A histidine on a β-strand, the last in a closely spaced group of three, marks this site on bacterial 6-carboxy-5,6,7,8-tetrahydropterin synthase. Around it lie a serine, an isoleucine and several charged side chains. The binder is a helical miniprotein of 69 residues. All structures and outcomes here are computed, and none has been checked by experiment.

Target sequence: MSSATNSSGYKIAVQRDFIAQHYLFGGDWGAENQLHSHHYEVELLLEGETLDQHGYLVDIVDVENALDEIVSRFRDKTLNDVPDFSGLNPSIEHFSRIVCTTLSDRIKASNVSALEVKIWENEIAWAAFRQVRR

Starting binder: QSRRERIRELIEQVAARAQREGMTPSKAVDELRELMKRRGLAKYRRKALRALQALLDRLDQIRREEAAR

This is the structural model for those sequences.
Amino acid sequence: MSSATNSSGYKIAVQRDFIAQHYLFGGDWGAENQLHSHHYEVELLLEGETLDQHGYLVDIVDVENALDEIVSRFRDKTLNDVPDFSGLNPSIEHFSRIVCTTLSDRIKASNVSALEVKIWENEIAWAAFRQVRR
Amino acid sequence: QSRRERIRELIEQVAARAQREGMTPSKAVDELRELMKRRGLAKYRRKALRALQALLDRLDQIRREEAAR
Repeated sequence: MSSATNSSGYKIAVQRDFIAQHYLFGGDWGAENQLHSHHYEVELLLEGETLDQHGYLVDIVDVENALDEIVSRFRDKTLNDVPDFSGLNPSIEHFSRIVCTTLSDRIKASNVSALEVKIWENEIAWAAFRQVRR
Repeated sequence: QSRRERIRELIEQVAARAQREGMTPSKAVDELRELMKRRGLAKYRRKALRALQALLDRLDQIRREEAAR
């Protein structure tokens, strides 16, 4: 058994990008109230303290497939119309949570102890949601 | 021709092709990324992809305004 259980861990990250559209509601945000698009960048970070019998934290192909599956739900869509955003302004805070929780349910690797999804909507602004698993 | 001008021309070419062929915005982004990689311009891709996104968004806004008349 590895002696690294008290402070050490493995991380793997996968990234995708896409365009989607949205508008904000429930206030006067000027141009943001009109339909517009963003170039979103999404990073999924997986972490855990152990590897499987083959030396992997997780199957990277499965991770890439899971990320591609959820991205396909949003790419080129109006986020306000996607069921996951029902009743929500499509902020990157909400987006990161939705993506993170969906991926946590989809990726079943027992070695993964936490997931974090980080989403940028421009060069400087990002939000993230981190979920610990047991 | 400067590097900046060459990148601008690539952005405009991809945007024009996307309009003619009915590409989705994300497909256009994928196309520009690959084109820039082949031209040795990969390190400038992030800003270029955002410029393409902004251009496509503006064209879509114009189209919506025209359709509302």

In the starting model, the binder's second helix lies against target Asp17, Ile19, Arg75 and Asp76. Its third helix follows the target from Leu35 to Glu41 and reaches the loop bearing Asn122 and Glu123. Each trial mutates the reference, meaning the best binder so far, and is judged against it.

Trial 1 makes Gln53→Val in the third helix, where the glutamine rests against target Ile19, His38 and His39 and hydrogen-bonds to Ser37. The predicted hold on the target is far looser. No reliable bound arrangement emerges, so there are no new contacts to read. A short, β-branched valine may reach the target's strand poorly and also suit the helix less well than a long, flexible side chain.

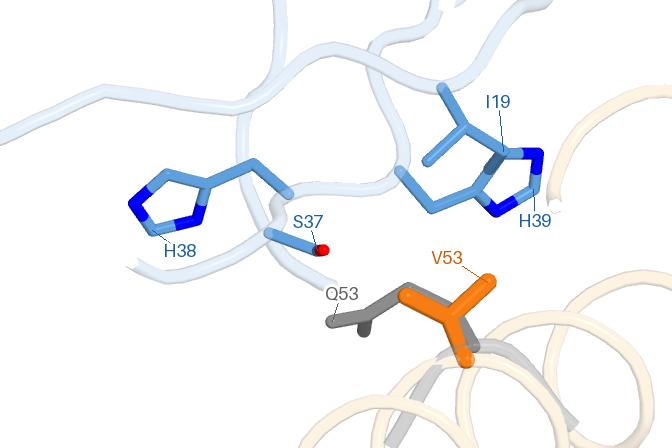
Gln53→Val, with the old side chain in gray, the new one in orange, and target Ile19, Ser37, His38 and His39 in blue. Throughout, dashed lines are the polar contacts of just the one model drawn; the discussion ignores those that don't recur across predictions.

Trial 2 combines Pro25→Leu, Gln53→Arg and Gln61→Arg. Binder Pro25 sits against target Ile19, Gln53 has the contacts just described, and Gln61 grazes target Leu35 and His36. In sum, the prediction is a large setback. The binder cannot be placed with confidence. Larger side chains may crowd the interface, but the blame cannot be assigned to any one of them.

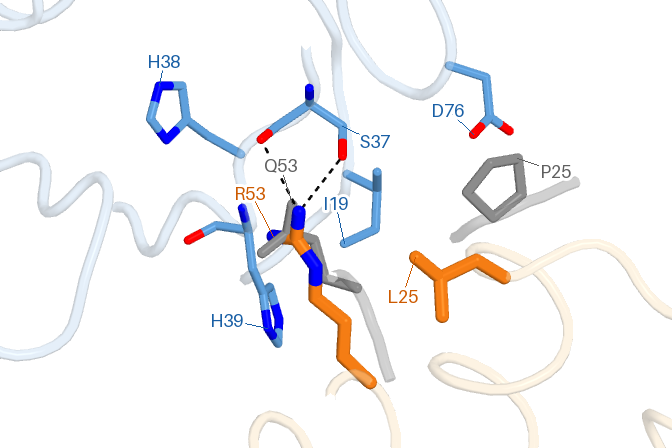
Gln53→Arg and Pro25→Leu, with target Ile19, Ser37, His38, His39 and Asp76.

Trial 3 brings Asp30→Gln, Arg46→Met and Arg50→His. Binder Asp30 and Arg46 form salt bridges with target Arg75 and Glu41 respectively, while Arg50 lies on target His39, Asn122 and Glu123. When these mutations are introduced, the modelled complex is far weaker and has no dependable geometry. Removing several charges that complement the target at once is a plausible cause.

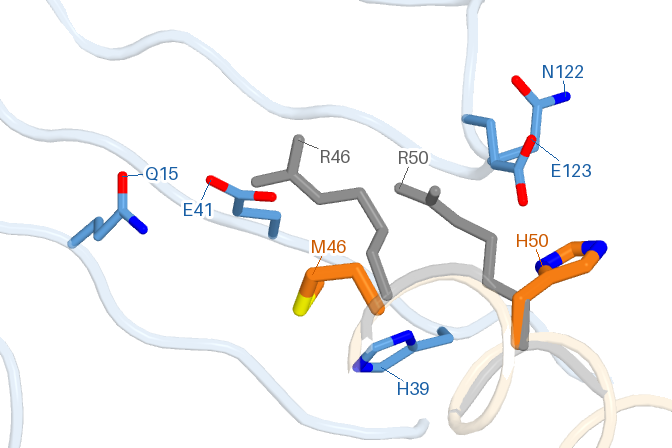
Arg50→His and Arg46→Met, with target Gln15, His39, Glu41, Asn122 and Glu123.

Trial 4 makes Lys27→Tyr, Asp57→Lys and Arg64→Leu. Binder Lys27 only brushes target Arg75, Asp57 hydrogen-bonds to target Ser37, and Arg64 bonds to the backbone of target Leu35. The computed effect is strongly unfavorable for binding, again with no trustworthy placement. Lysine cannot accept hydrogen bonds as aspartate does, and leucine's side chain forms none, so lost polar pairing may contribute.

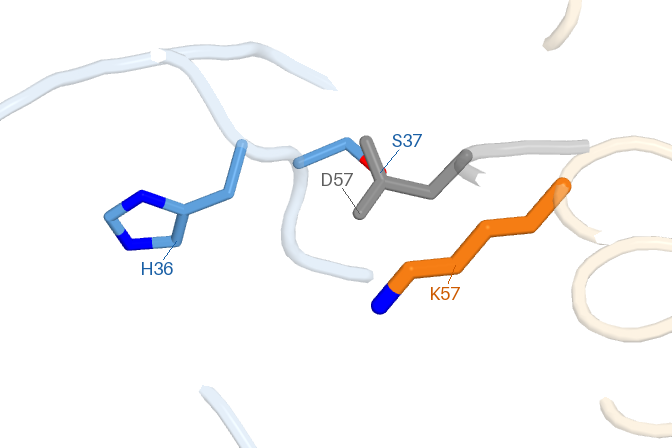
Asp57→Lys, with target His36 and Ser37.

Trial 5 is Leu49→Arg, at a third-helix position that leans on target His39. As a result, much predicted affinity is gained, and this design becomes the reference. The arginine forms a salt bridge with target Glu41, hydrogen-bonds to the backbones of His39 and Asn122, and lies against those two residues and Glu123. A polar side chain probably suits this acidic corner better than leucine.

The binder also shifts. Its Arg50 pairs with target Glu123, its Gln53 bonds to the backbone of target His39, and its Leu56 meets target Ile19. Among the losses is the salt bridge from binder Arg46 to target Glu41. Some of the gain may therefore come from the new seating.

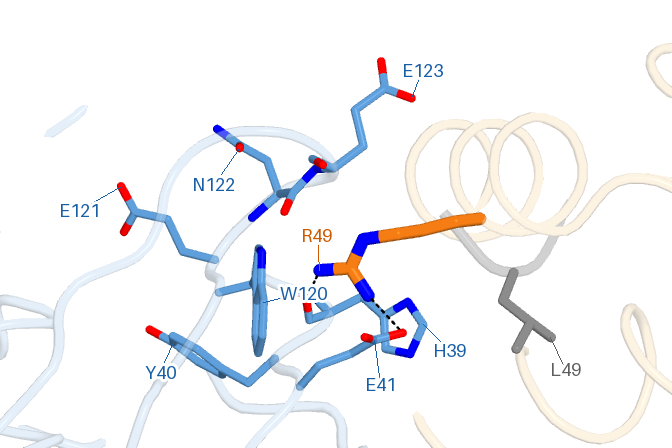
Leu49→Arg, with target residues including His39, Glu41, Asn122 and Glu123.

Trial 6 takes Pro25→Leu alone. The proline opens the second helix, in faint contact with target Ile19, Gln21 and Asp76. I read the prediction as a large loss for binding. Leucine makes fuller contact with target Ile19 and Gln21, so the contacts do not explain the result. Proline's compact, rigid ring may help set the start of the helix.

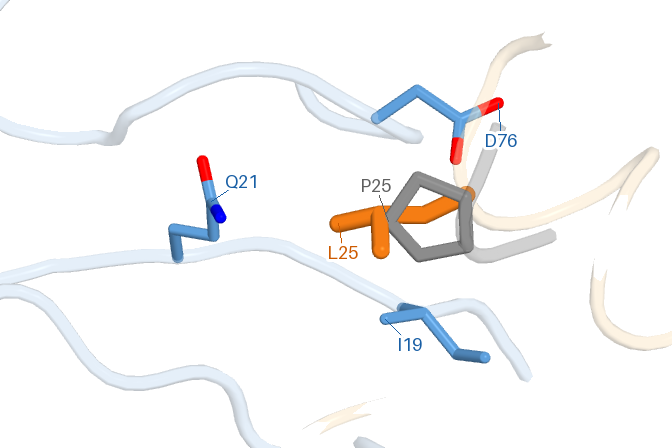
Pro25→Leu, with target Ile19, Gln21 and Asp76.

Trial 7 makes Gln53→Lys, replacing a side chain that now hydrogen-bonds to the backbones of target Ser37 and His39. The predicted hold is neither tighter nor looser, and the reference keeps glutamine. Lysine finds no lasting partner, while binder Arg46 gains a salt bridge to target Glu123. The glutamine's bonds thus appear dispensable here. The contrast with valine could reflect lysine's better fit to a helix, or the support that binder Arg49 now provides.

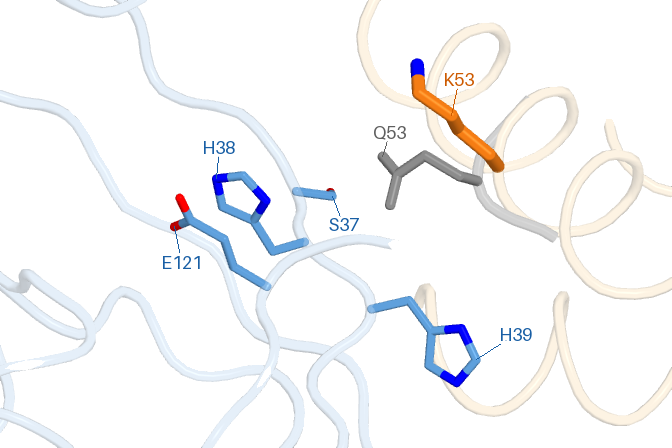
Gln53→Lys, with target Ser37, His38, His39 and Glu121.

Trial 8 combines Arg3→Glu, Arg49→Thr and Leu52→Phe. Binder Arg3 is off the interface, Arg49 engages target His39, Glu41, Asn122 and Glu123, and Leu52 just reaches target His39. Overall, the prediction is an improvement, and all three mutations pass into the reference. Binder Glu3 stays clear of the target. Thr49 gives up the arginine's network but hydrogen-bonds to target Glu41 and touches Glu123. Binder Phe52 settles on target His39, and Leu56 gains contact with target His38. An aromatic ring offers histidine a broad surface, which may help, though this trial alone cannot apportion the credit.

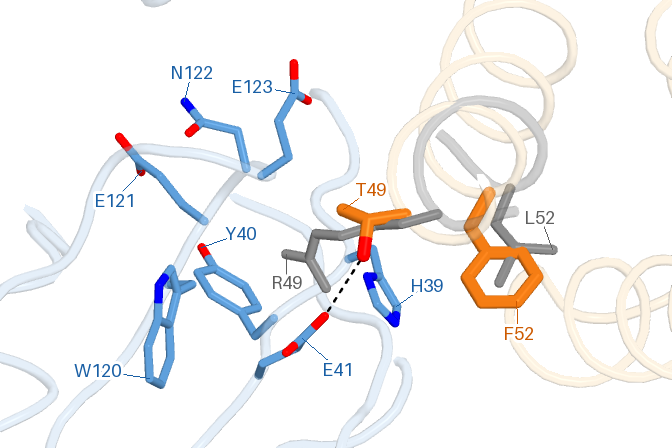
Arg49→Thr and Leu52→Phe, with target residues including His39, Glu41, Asn122 and Glu123.

Trial 9 is Glu12→Leu, in the first helix, where the glutamate has no persistent contact with the target. With leucine introduced, the modelled complex is far weaker. The new residue makes no steady contact either, yet the binder moves. Its Arg46 engages target Gln15 and Asp17, while its Val29, Asp30 and Arg45 lose their respective links to target Ile19, Arg75 and Glu41. The effect is presumably indirect, perhaps through the way the binder's helices fit together.

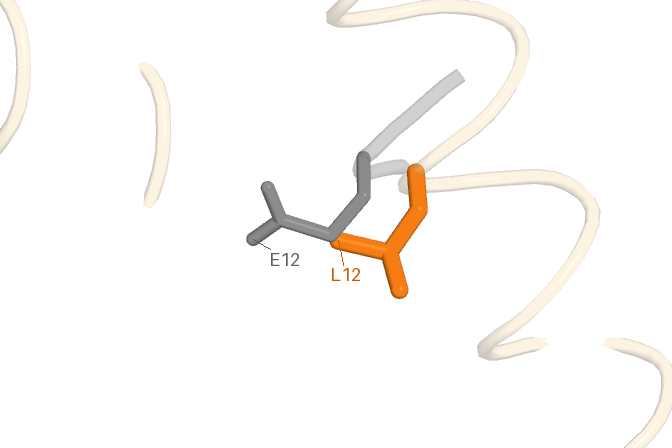
Glu12→Leu, with the old binder laid onto the new pose and no target residue near enough to draw.

Trial 10 makes Ala48→Val, at a third-helix position that does not engage the target. The computed effect is neutral for binding, and alanine stays. Valine also remains out of contact. Neighboring Thr49 trades its links to target Glu41 and Glu123 for contact with His39, which suggests that its hydrogen bond is not essential.

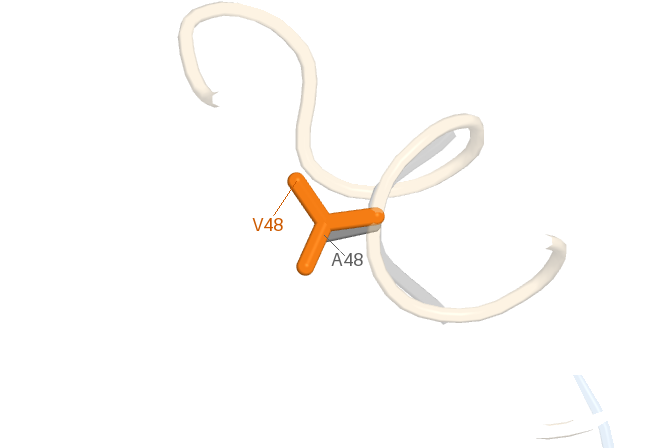
Ala48→Val, with no target residue near enough to draw.

Trial 11 is Lys37→Arg, at a second-helix position with no regular partner on the target. Predicted affinity is neither gained nor lost, so the reference stands. The arginine keeps the charge and stays off the interface. Binder Ser26 and Asp30 lose their polar bonds to target Arg75, and Thr49 loses its bond to target Glu41, at no evident cost.

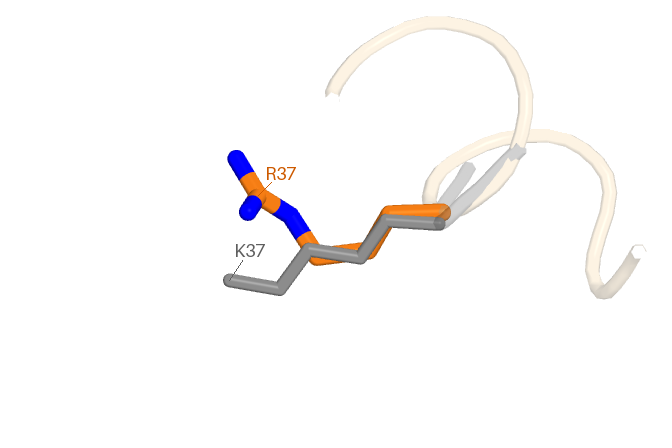
Binder Lys37→Arg, with no target residue in drawing range.

Trial 12 makes Arg38→Gln at the next binder position, which likewise lacks a target partner. As I see it, the prediction is a non-event for binding, and the mutation is not kept. Glutamine picks up no contact, and the charge here seems to matter little.

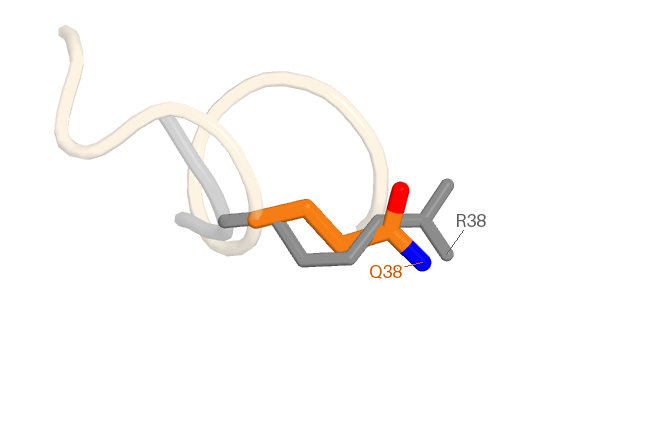
Binder Arg38→Gln, with no target residue close enough to show.

Trial 13 combines Arg39→Asn in the second helix, Tyr44→Asp in the following loop and Ala48→Val in the third helix. None of the old residues holds a contact with the target. The predicted grip is about the same, and the reference is unchanged. The new residues also stay off the interface, and the bond from binder Thr49 to target Glu41 again disappears without a clear penalty.

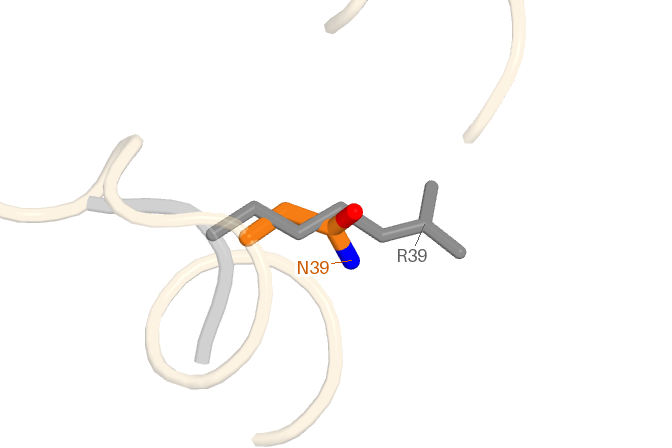
Binder Arg39→Asn, with no target residue near enough to draw.

Trial 14 makes Pro25→Gln, where the proline skims target Ile19, Gln21 and Asp76. The predicted result is a large setback. Glutamine lies against target Ile19 and hydrogen-bonds to Ser37, and the binder shifts. Its Arg45 and Thr49 release target Glu41, which pairs with binder Arg46 instead. A hydrophobic and a polar replacement have now each added local contact and fared badly, so proline's shape or backbone restraint is probably what counts.

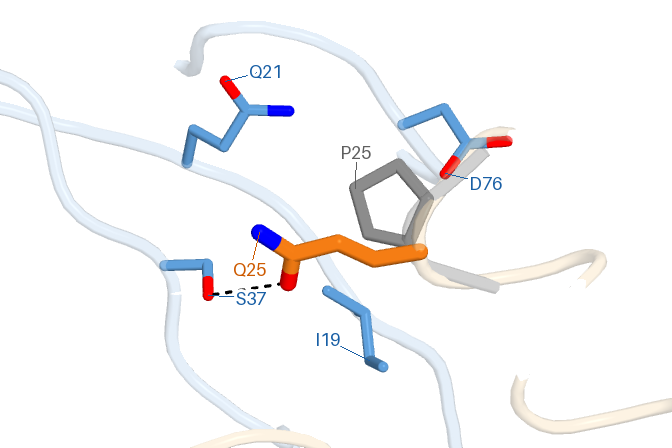
Pro25→Gln, with target Ile19, Gln21, Ser37 and Asp76.

Trial 15 is Phe52→Leu, restoring the starting residue where the ring rests on target His39. When leucine returns, the modelled complex is weaker. It holds no steady contact, and the binder shifts: its Arg46 and Thr49 gain contacts, but its Val29, Asp30 and Arg45 lose their links to target Ile19, Arg75 and Glu41. This isolates one mutation from trial 8 and supports a contribution from phenylalanine, probably through seating the helix on the histidine.

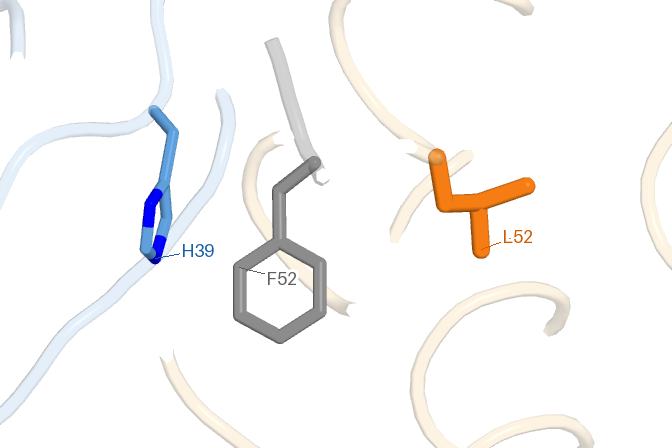
Phe52→Leu, with target His39.

Trial 16 makes Asp60→Ser in the third helix. The aspartate lies against target His36 and Ser37 and hydrogen-bonds to both the backbone and side chain of Ser37. The computed effect is strongly unfavorable for binding. The new serine hardly reaches either residue, and binder Arg63 loses its bond to the backbone of target Leu35. A short hydroxyl side chain apparently cannot replace the carboxylate's reach and capacity to accept hydrogen bonds.

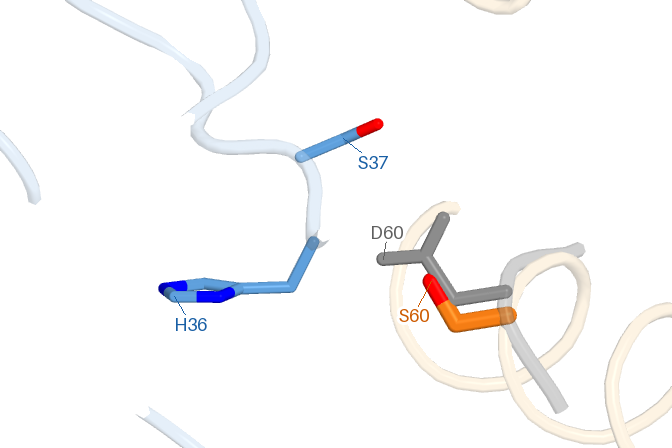
Asp60→Ser, with target His36 and Ser37.

Trial 17 is Arg46→Tyr, replacing an arginine that rests against target Glu123. Predicted affinity is essentially unchanged as a result, and arginine stays. Tyrosine has no lasting contact, binder Arg50 lies less closely on target Glu123, and binder Ser26 and Asp30 lose their polar bonds to target Arg75. These interactions appear to be secondary.

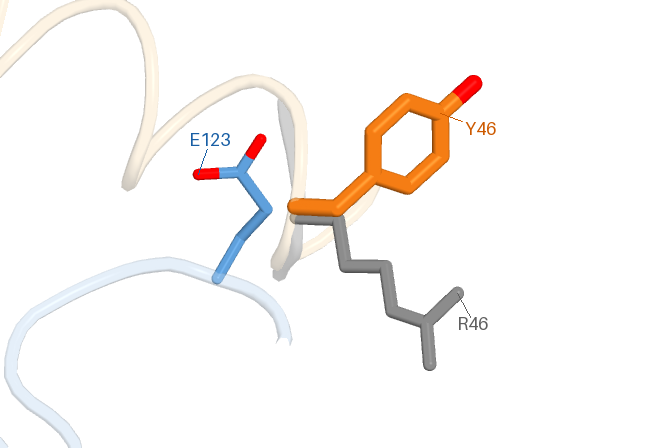
Arg46→Tyr, with target Glu123.

The best design overall comes from trial 8 and differs from the start by Arg3→Glu, Leu49→Thr and Leu52→Phe. It is predicted to bind far better than the starting binder, and its interface is modelled with confidence.

Final binder: QSERERIRELIEQVAARAQREGMTPSKAVDELRELMKRRGLAKYRRKATRAFQALLDRLDQIRREEAAR

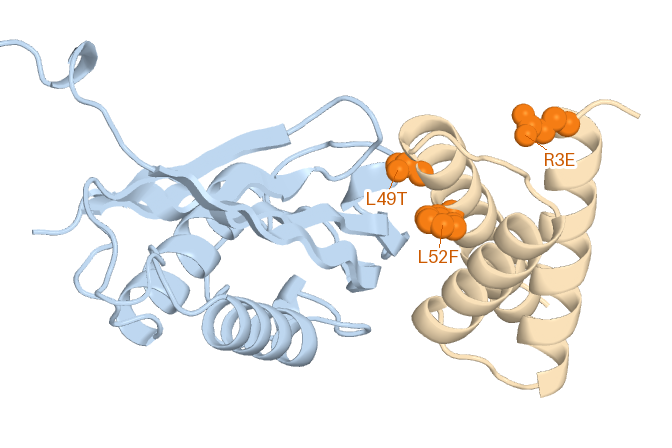
The whole final complex, with the target in pale blue, the binder in pale orange and the side chains that differ from the start as orange spheres.

The predictions favor a helix laid along the target's histidine-rich strand, with an aromatic ring at binder position 52 against target His39 and a carboxylate at position 60 bonded to target Ser37. They also favor proline at binder position 25, despite its light contact. Single mutations support all three choices. At binder position 49, a polar side chain facing target Glu41 looks preferable: arginine does far better than leucine, while threonine is tested only alongside other mutations.

Other features rest mainly on the modelled contacts. Hydrophobic binder Val29 and Leu56 cover target Ile19, and binder Ser26 bonds to target Asp76. Binder Arg33, Arg45 and Arg50 pair with target Asp17, Glu41 and Glu123, while binder Arg63 and Arg64 bond to the backbone of target Leu35. Binder positions 37, 38, 39, 44, 46 and 48 tolerate the replacements tried, without benefit, as position 53 tolerates lysine in the Arg49 design.

On the binder, the predictions argue against valine at 53, leucine or glutamine at 25, smaller side chains at 52 or 60, and removing several charged contacts together. They also disfavor leucine in place of Glu12, so a position away from the interface should not be assumed free to change.